# Helix contacts on cyclin-D1-binding protein 1 homolog

The surface covered by the binder is mostly helical, with exposed leucines and a tryptophan lying among lysines, acidic residues and small polar side chains. It belongs to the cyclin-D1-binding protein 1 homolog from Euacanthomorphacea, and the sequence used may be only one domain of that protein.

Target sequence: MSADNRGGNVSVPFRNLLNSIQCVRDRVRDGESNESDGAFNLSNFWDTLNQAVKAVSQEATKLSLAFSKPPLPSQQDGEKLAESLLKSVLTLSTVYYWLPKSQGVSLRRQVRDATVEVLEGVTQLVEVILSSPLQSLSQEQLTSTGGVWSACDHFAQL

The starting design is a minibinder of 92 residues: SEFLREIRAYLRGLEKRIKEGPDIDFIIDAILELEGKEGMLKRMLREEGSEDEEEIRELLEMIERLEEELMRMLRRKFSEEARRNKGRNVSN

Predicted complex (target, then binder):
């Protein structure tokens, strides 16, 4: 098989992506925060958070679209999309980590819950892609992509 | 370079097509095309010296803006499609 060189199989990088997202979700649920005395600016935090959420939405959408119709991505292209999505997920979780507890328990809880919702939405999307990689814009793909968008929209209500 | 001029011409043409109200298939293809061009430009930044760096960064900013606009258009069309399907029961 030409794929013996590990060039043609995207399942492994996407399973690794799922595992990584789940680890990030668990750390976010743990509620760890940066307790540094560094200067914290709440307005800058909201701007950075909004940018991080937008990036997750965009990368998740690109991944969904790339697998929505033939020709399917090569292994290399699929890996690049997975890496970009993971980087956006890590960025979002890092921004949450920077929100110090001194800003209030209620605010931290709301941001945490919204972040977890996004991570769960991304997990569902990747699972759908792994289970049905040859379907053109299937109902499951539309629903899963919309779930990510809905989760990201909830940040605007905070 | 000729490659950078080709990308710029493509992006200007895309700007015009977006104003004409493209269908969903065009929007999807455009988003994926921009992703490919973005990857090529980022690779060039790693390989090229400072001579082309400013132009490459300018093109990347254009791509980011166009992707954002296309994503907004895509969301609108997906929302319309999902609403229509739910109102008539799922047909897919």

All structures and binding outcomes described here are computed, and none is measured.

The binder meets the target with its second and third helices. From the second, Ile28, Ile31 and Leu32 gather around target Leu65, Asp29 pairs with target Lys69, and Glu35 and Glu38 pair with target Lys62. The third helix, from Glu67 to Phe78, runs from target Lys54 and Lys62 across to target Leu142, Trp149 and Asp153. Each trial makes several substitutions in the binder and is compared with the parent, the best design up to that point.

## The polar edge at target Lys54 and Gln58

Trial 1 changes glutamate 15 to arginine, glutamate 68 to asparagine and arginine 72 to serine. Of the old residues, only Glu68 has a steady contact, a salt bridge with target Lys54. Predicted affinity is essentially unchanged, and the starting design remains the parent. Asn68 hydrogen-bonds to target Gln58, while the other new residues stay clear of the target. One polar contact seems able to stand in for another at this edge.

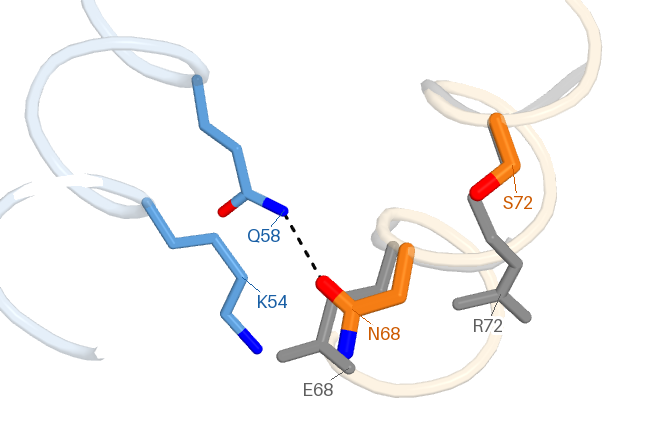
Glutamate 68 to asparagine and arginine 72 to serine are shown with target Lys54 and Gln58, with old side chains in gray, new ones in orange and target residues in blue. Here and below, any dashes link polar atoms that lie close in one sampled model; some don't hold up in repeat predictions, and the text doesn't count them.

## The span from target Lys62 and Leu65 to Trp149

Trial 2 changes glutamate 67 to valine, leucine 74 to lysine and arginine 75 to lysine. In the parent, Glu67 pairs with target Lys62, Leu74 rests on target Leu65, and Arg75 lies against target Trp149 while pairing with target Asp153. Computed binding goes down sharply, and the variant is dropped. It has no reliable placement on the target, so its contacts cannot be read. Losing a salt bridge while putting a charge against a leucine is a plausible cause.

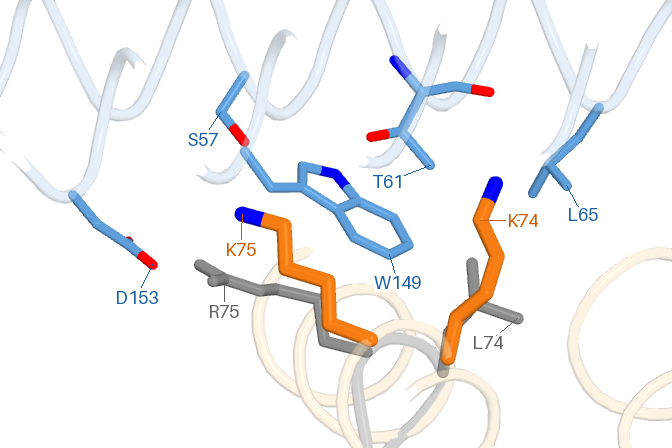
Leucine 74 to lysine and arginine 75 to lysine are overlaid on the parent's pose, with target Leu65, Trp149 and Asp153.

In trial 3 the substitutions are isoleucine 28 to leucine, glutamate 67 to tryptophan and glutamate 68 to lysine. Ile28 touches target Leu65, and the glutamates pair with target Lys62 and Lys54, respectively. The variant ranks far worse and is set aside. Its binding mode is uncertain, but it removes acids that face lysines and adds a positive charge near one of them, which probably matters more than the conservative change at 28.

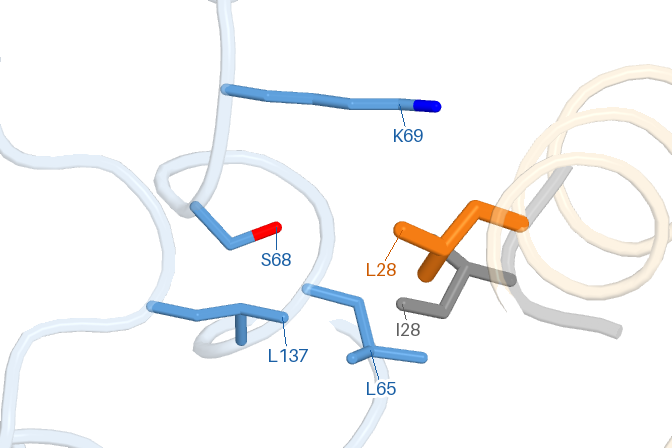
Isoleucine 28 to leucine is overlaid on the parent's pose, near target Leu65, Ser68, Lys69 and Leu137.

Trial 4 takes aspartate 25 to glutamate, glutamate 67 to proline and arginine 75 to alanine. Asp25 only grazes target Lys69, whereas Glu67 holds target Lys62 and Arg75 holds target Trp149 and Asp153. The calculation strongly disfavors the set, and the parent stays. No dependable complex emerges. Proline may distort the third helix, and alanine can neither cover the tryptophan nor pair with the aspartate.

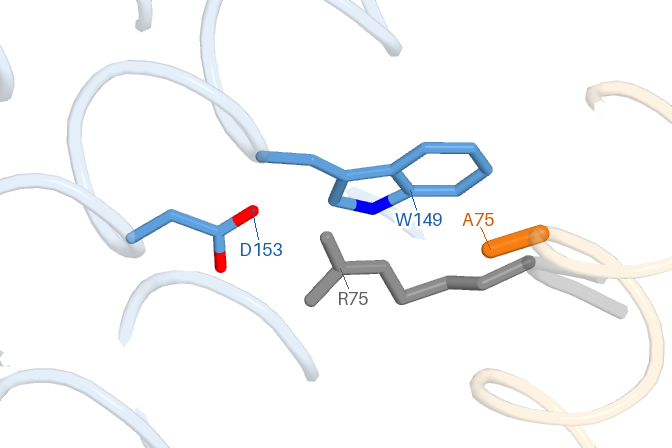
Arginine 75 to alanine is overlaid on the parent's pose, beside target Trp149 and Asp153.

Trial 5 combines glutamate 67 to aspartate, arginine 75 to tyrosine and phenylalanine 78 to tyrosine. Along with the salt bridges to target Lys62 and Asp153, this alters the contact of Arg75 with target Trp149 and that of Phe78 with target Leu142 and Trp149. Predicted affinity decreases greatly, so nothing is kept. The model cannot settle on a pose. Aspartate keeps the charge at 67 but has less reach, and tyrosine removes the charge at 75; either could contribute.

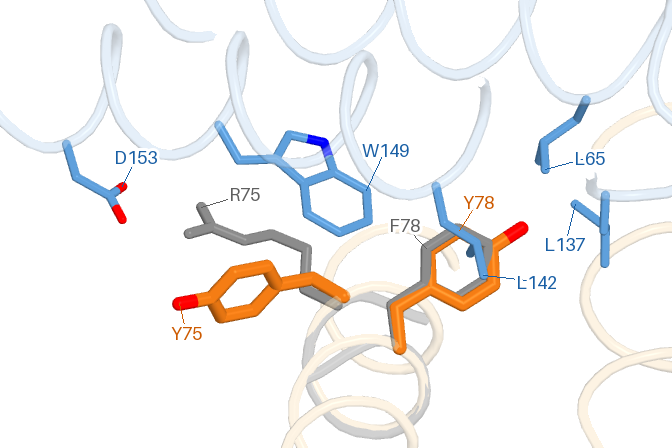
Phenylalanine 78 to tyrosine and arginine 75 to tyrosine are overlaid on the parent's pose, with target Leu142, Trp149 and Asp153.

Trial 6 changes isoleucine 28 to leucine, leucine 32 to lysine and asparagine 92 to aspartate. Ile28 and Leu32 both touch target Leu65, Leu32 also meets target Ala66, and the terminal Asn92 has no steady partner. The combination is predicted to be very harmful and is discarded. With no trustworthy pose, the cause is a guess, but Lys32 would bring a positive charge onto a nonpolar patch flanked by target Lys62 and Lys69.

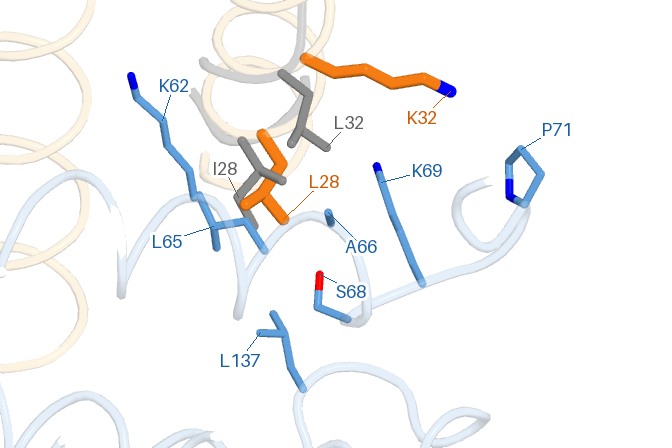
Isoleucine 28 to leucine and leucine 32 to lysine are overlaid on the parent's pose, near target Lys62, Leu65, Ala66 and Lys69.

## The groove side at target Gln58 and Thr61, and the Trp149 patch

Trial 7 changes glutamate 35 to aspartate, glutamate 68 to aspartate and methionine 71 to leucine. Glu35 pairs with and lies against target Lys62 but is also close to the like charge of target Glu59. Glu68 pairs with target Lys54, and Met71 covers target Gln58, Thr61 and Lys62. Computed binding goes up, and this variant becomes the parent.

Asp35 keeps its hold on target Lys62 and, in this model, no longer crowds target Glu59. Asp68 keeps the salt bridge and adds a hydrogen bond to target Gln58, while Leu71 sits on target Gln58 and Thr61. Less repulsion, the added hydrogen bond and a less flexible side chain at 71 could each help, and the trial does not separate them.

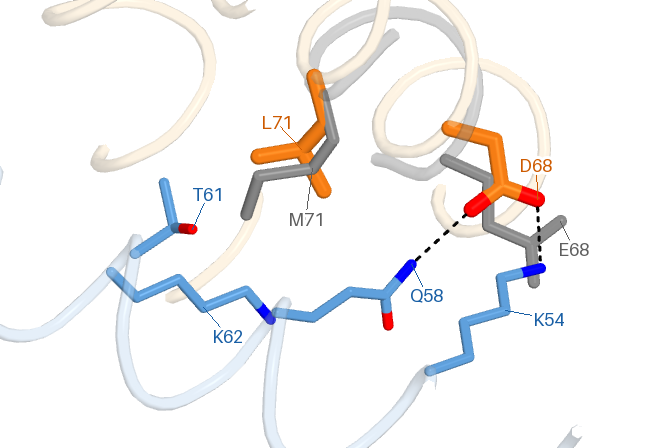
Methionine 71 to leucine and glutamate 68 to aspartate are shown with target Lys54, Gln58, Thr61 and Lys62.

Trial 8 brings isoleucine 31 to leucine, glutamate 67 to aspartate and phenylalanine 78 to isoleucine. Ile31 touches target Leu65, Glu67 pairs with target Lys62, and Phe78 now spreads over target Leu137, Leu142, Thr145 and Trp149. The variant ranks much worse and is not carried forward. Its position on the target is unresolved. Every substitution keeps its broad chemical class, which suggests that length and shape matter at one or more of these sites.

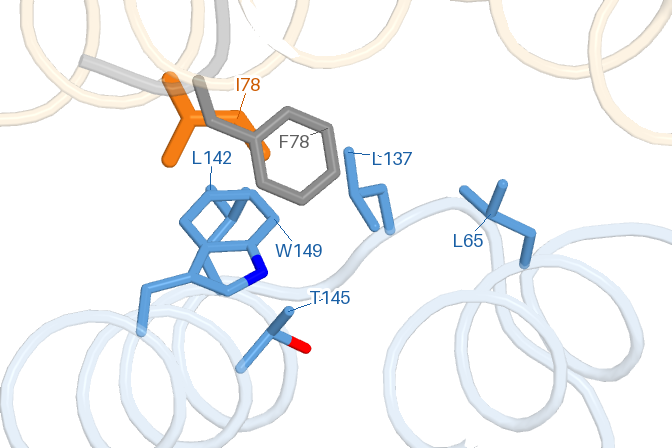
Phenylalanine 78 to isoleucine is shown among target Leu137, Leu142, Thr145 and Trp149.

Trial 9 changes glutamate 67 to serine, arginine 75 to leucine and phenylalanine 78 to tyrosine. The old residues supply salt bridges to target Lys62 and Asp153 and cover the patch around target Trp149. Predicted affinity decreases steeply, leaving the parent in place. Again no credible pose is found. Leucine could still lie against a tryptophan, but neither it nor serine can replace a salt bridge.

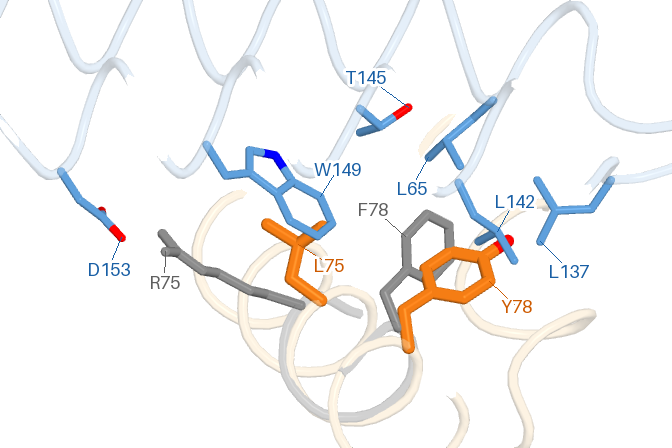
Phenylalanine 78 to tyrosine and arginine 75 to leucine are overlaid on the parent's pose, with target Leu142, Trp149 and Asp153.

Trial 10 changes leucine 32 to valine, glycine 36 to arginine and leucine 74 to tyrosine. Leu32 touches target Leu65 and Ala66, Gly36 has no steady contact, and Leu74 touches only target Leu65. The calculation favors this set, which forms the new parent.

Tyr74 spans target Thr61, Leu65 and Trp149, while Val32 and Arg36 have no steady partners. Binder Asp25 and Ile28 engage target Lys69, and Glu67 lies closer against target Lys62. In exchange, Phe78 leaves target Leu137 and Thr145, and Asn85 loses a hydrogen bond to target Gln139. The ring linking neighboring target helices is the likeliest benefit, although arginine may also steady the binder's helix better than glycine.

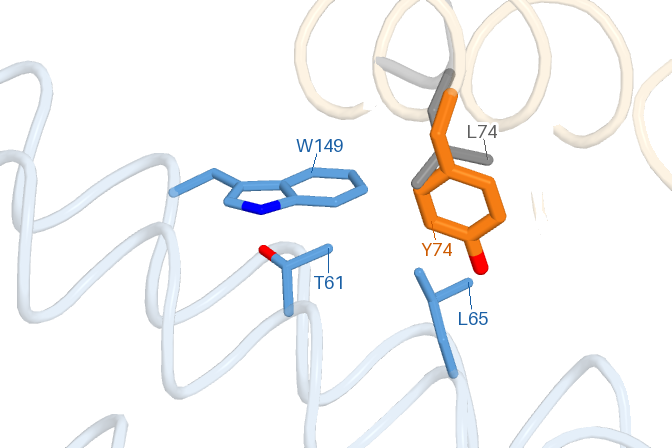
Leucine 74 to tyrosine is shown with target Thr61, Leu65 and Trp149.

Trial 11 changes arginine 36 to glycine, leucine 71 to phenylalanine and tyrosine 74 to leucine. Arg36 has no steady contact, Leu71 rests on target Gln58 and Thr61, and Tyr74 covers target Thr61, Leu65 and Trp149. Computed binding goes down a long way, and the parent is retained.

The binder shifts on the target. Phe71 extends to target Lys62, Leu74 keeps target Leu65 and Trp149 but misses target Thr61, and Asp35 comes near target Glu59. Two of the substitutions simply undo part of trial 10, so the size of the loss suggests that phenylalanine may also be too bulky at 71.

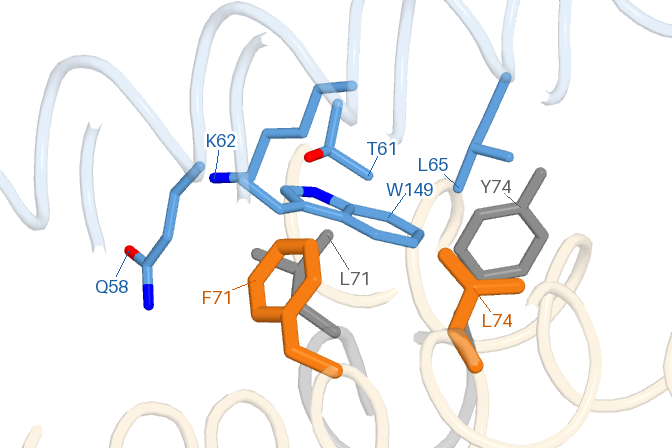
Leucine 71 to phenylalanine and tyrosine 74 to leucine are shown with target Gln58, Thr61, Lys62, Leu65 and Trp149.

## Around target Lys62 and the flanks of the site

Trial 12 changes glutamate 38 to tyrosine, glutamate 67 to glutamine and glutamate 81 to alanine. Glu38 and Glu67 both pair with target Lys62, and Glu81 just brushes target Gln139. The variant ranks worse and is dropped. Tyr38 and Ala81 make no steady contact, and Gln67 scarcely reaches the lysine. Since glutamine is nearly the shape of glutamate, charge appears to be what holds that contact.

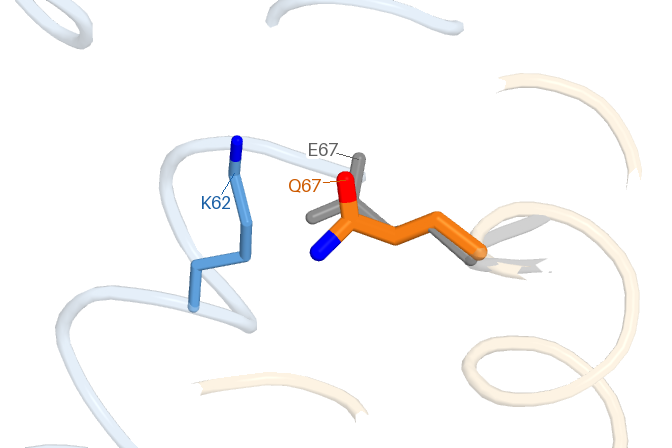
Glutamate 67 to glutamine is shown beside target Lys62.

In trial 13 the substitutions are glutamate 38 to phenylalanine, glutamate 67 to leucine and aspartate 68 to asparagine. The glutamates pair with target Lys62, and Asp68 contacts target Lys54 and Gln58. The set is predicted to be strongly harmful, and the parent stands. Phe38 and Leu67 find no steady partner, and Asn68 keeps only the hydrogen bond to target Gln58. Asparagine at 68 is tolerated in trial 1, so stripping acids from around target Lys62 is the more probable cause.

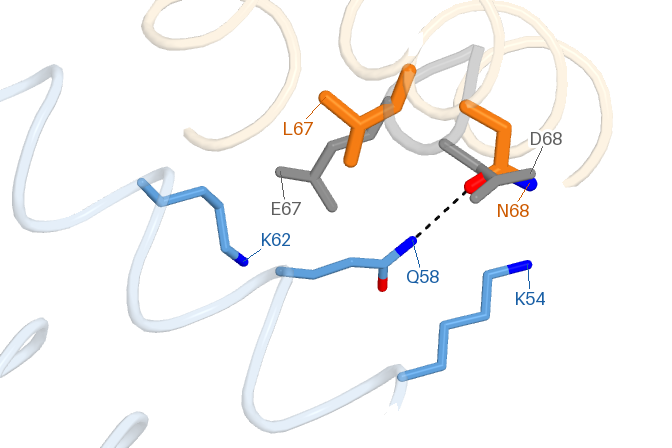
Aspartate 68 to asparagine and glutamate 67 to leucine are shown with target Lys54, Gln58 and Lys62.

Trial 14 changes isoleucine 28 to serine, aspartate 68 to asparagine and phenylalanine 78 to arginine. Ile28 touches target Leu65 and Lys69, Asp68 contacts target Lys54 and Gln58, and Phe78 lies on target Leu142, Thr143 and Trp149. Predicted affinity increases, and all three substitutions pass into the parent.

Ser28 hardly meets target Leu65, Asn68 keeps the bond to target Gln58, and Arg78 lies on target Leu142 and Trp149, where its long chain and flat charged tip can suit an aromatic ring. Binder Val32 now reaches target Leu65 and Glu38 gains a salt bridge with target Lys80, while Asp25 releases target Lys69. The substituted residues gain no contacts themselves, so a small resettling of the second helix may account for the improvement.

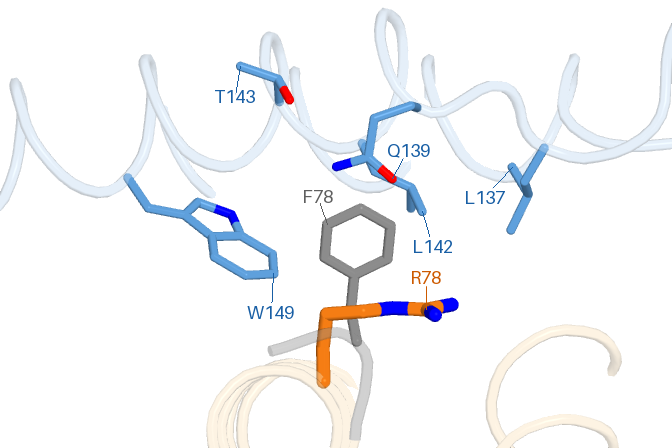
Phenylalanine 78 to arginine is shown with target Leu142, Thr143 and Trp149.

Trial 15 changes aspartate 35 to leucine, arginine 46 to alanine and arginine 75 to glutamate. Asp35 now pairs with target Lys62 and Lys80, though it is again near target Glu59. Arg46 has no steady contact, and Arg75 holds target Trp149 and Asp153. The calculation disfavors the variant, and it is not kept.

Leu35 rests on target Lys62 without pairing with it, and Glu75 leaves its partners and only skims target Lys54, Ser57 and Gln58. Binder Glu38 also loses target Lys80. Binder Arg36 gains hydrogen bonds to the backbone of target Pro70 and Pro71, but these apparently do not repay the lost salt bridges.

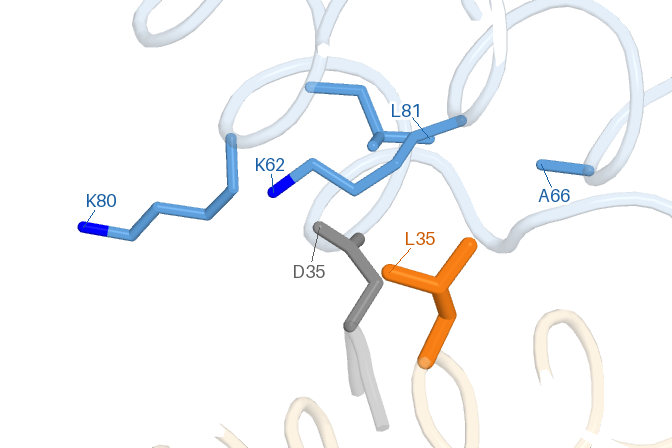
Aspartate 35 to leucine is shown with target Lys62, Ala66, Lys80 and Leu81.

## The whole interface

The best design is the one from trial 14, which also carries substitutions from trials 7 and 10. It ranks far better than the start, and its interface is predicted with confidence.

Final sequence: SEFLREIRAYLRGLEKRIKEGPDIDFISDAIVELDRKEGMLKRMLREEGSEDEEEIRELLEMIERLENELLRMYRRKRSEEARRNKGRNVSN

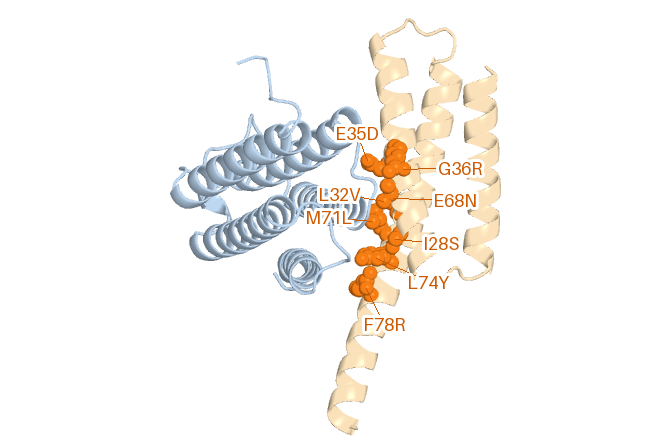
The final complex is shown with the target in pale blue, the binder in pale orange and side chains that differ from the start as orange spheres.

Because substitutions come in groups, the preferences at single positions are inferences. The predictions favor acids at binder positions 35, 38 and 67 around target Lys62, with the first two also reaching target Lys80. Glutamate is the choice at 67, where every replacement, even aspartate, belongs to a variant that ranks worse. The same holds for arginine at 75, facing target Trp149 and Asp153. At the rim, binder Asp29 pairs with target Lys69, and Arg36 with target Asp77.

In the center, the predictions favor nonpolar residues at binder 31 and 32 over target Leu65, leucine at 71 against target Gln58 and Thr61, and tyrosine at 74 linking target Thr61, Leu65 and Trp149. There is more freedom at 28, which accepts serine, at 68, which accepts an acid or asparagine, and at 78, where phenylalanine or arginine can cover target Leu142 and Trp149. The calculations argue against lysine at 32, 68 or 74, proline in the third helix, a bulky ring at 71, and trading the acids around target Lys62 for uncharged side chains.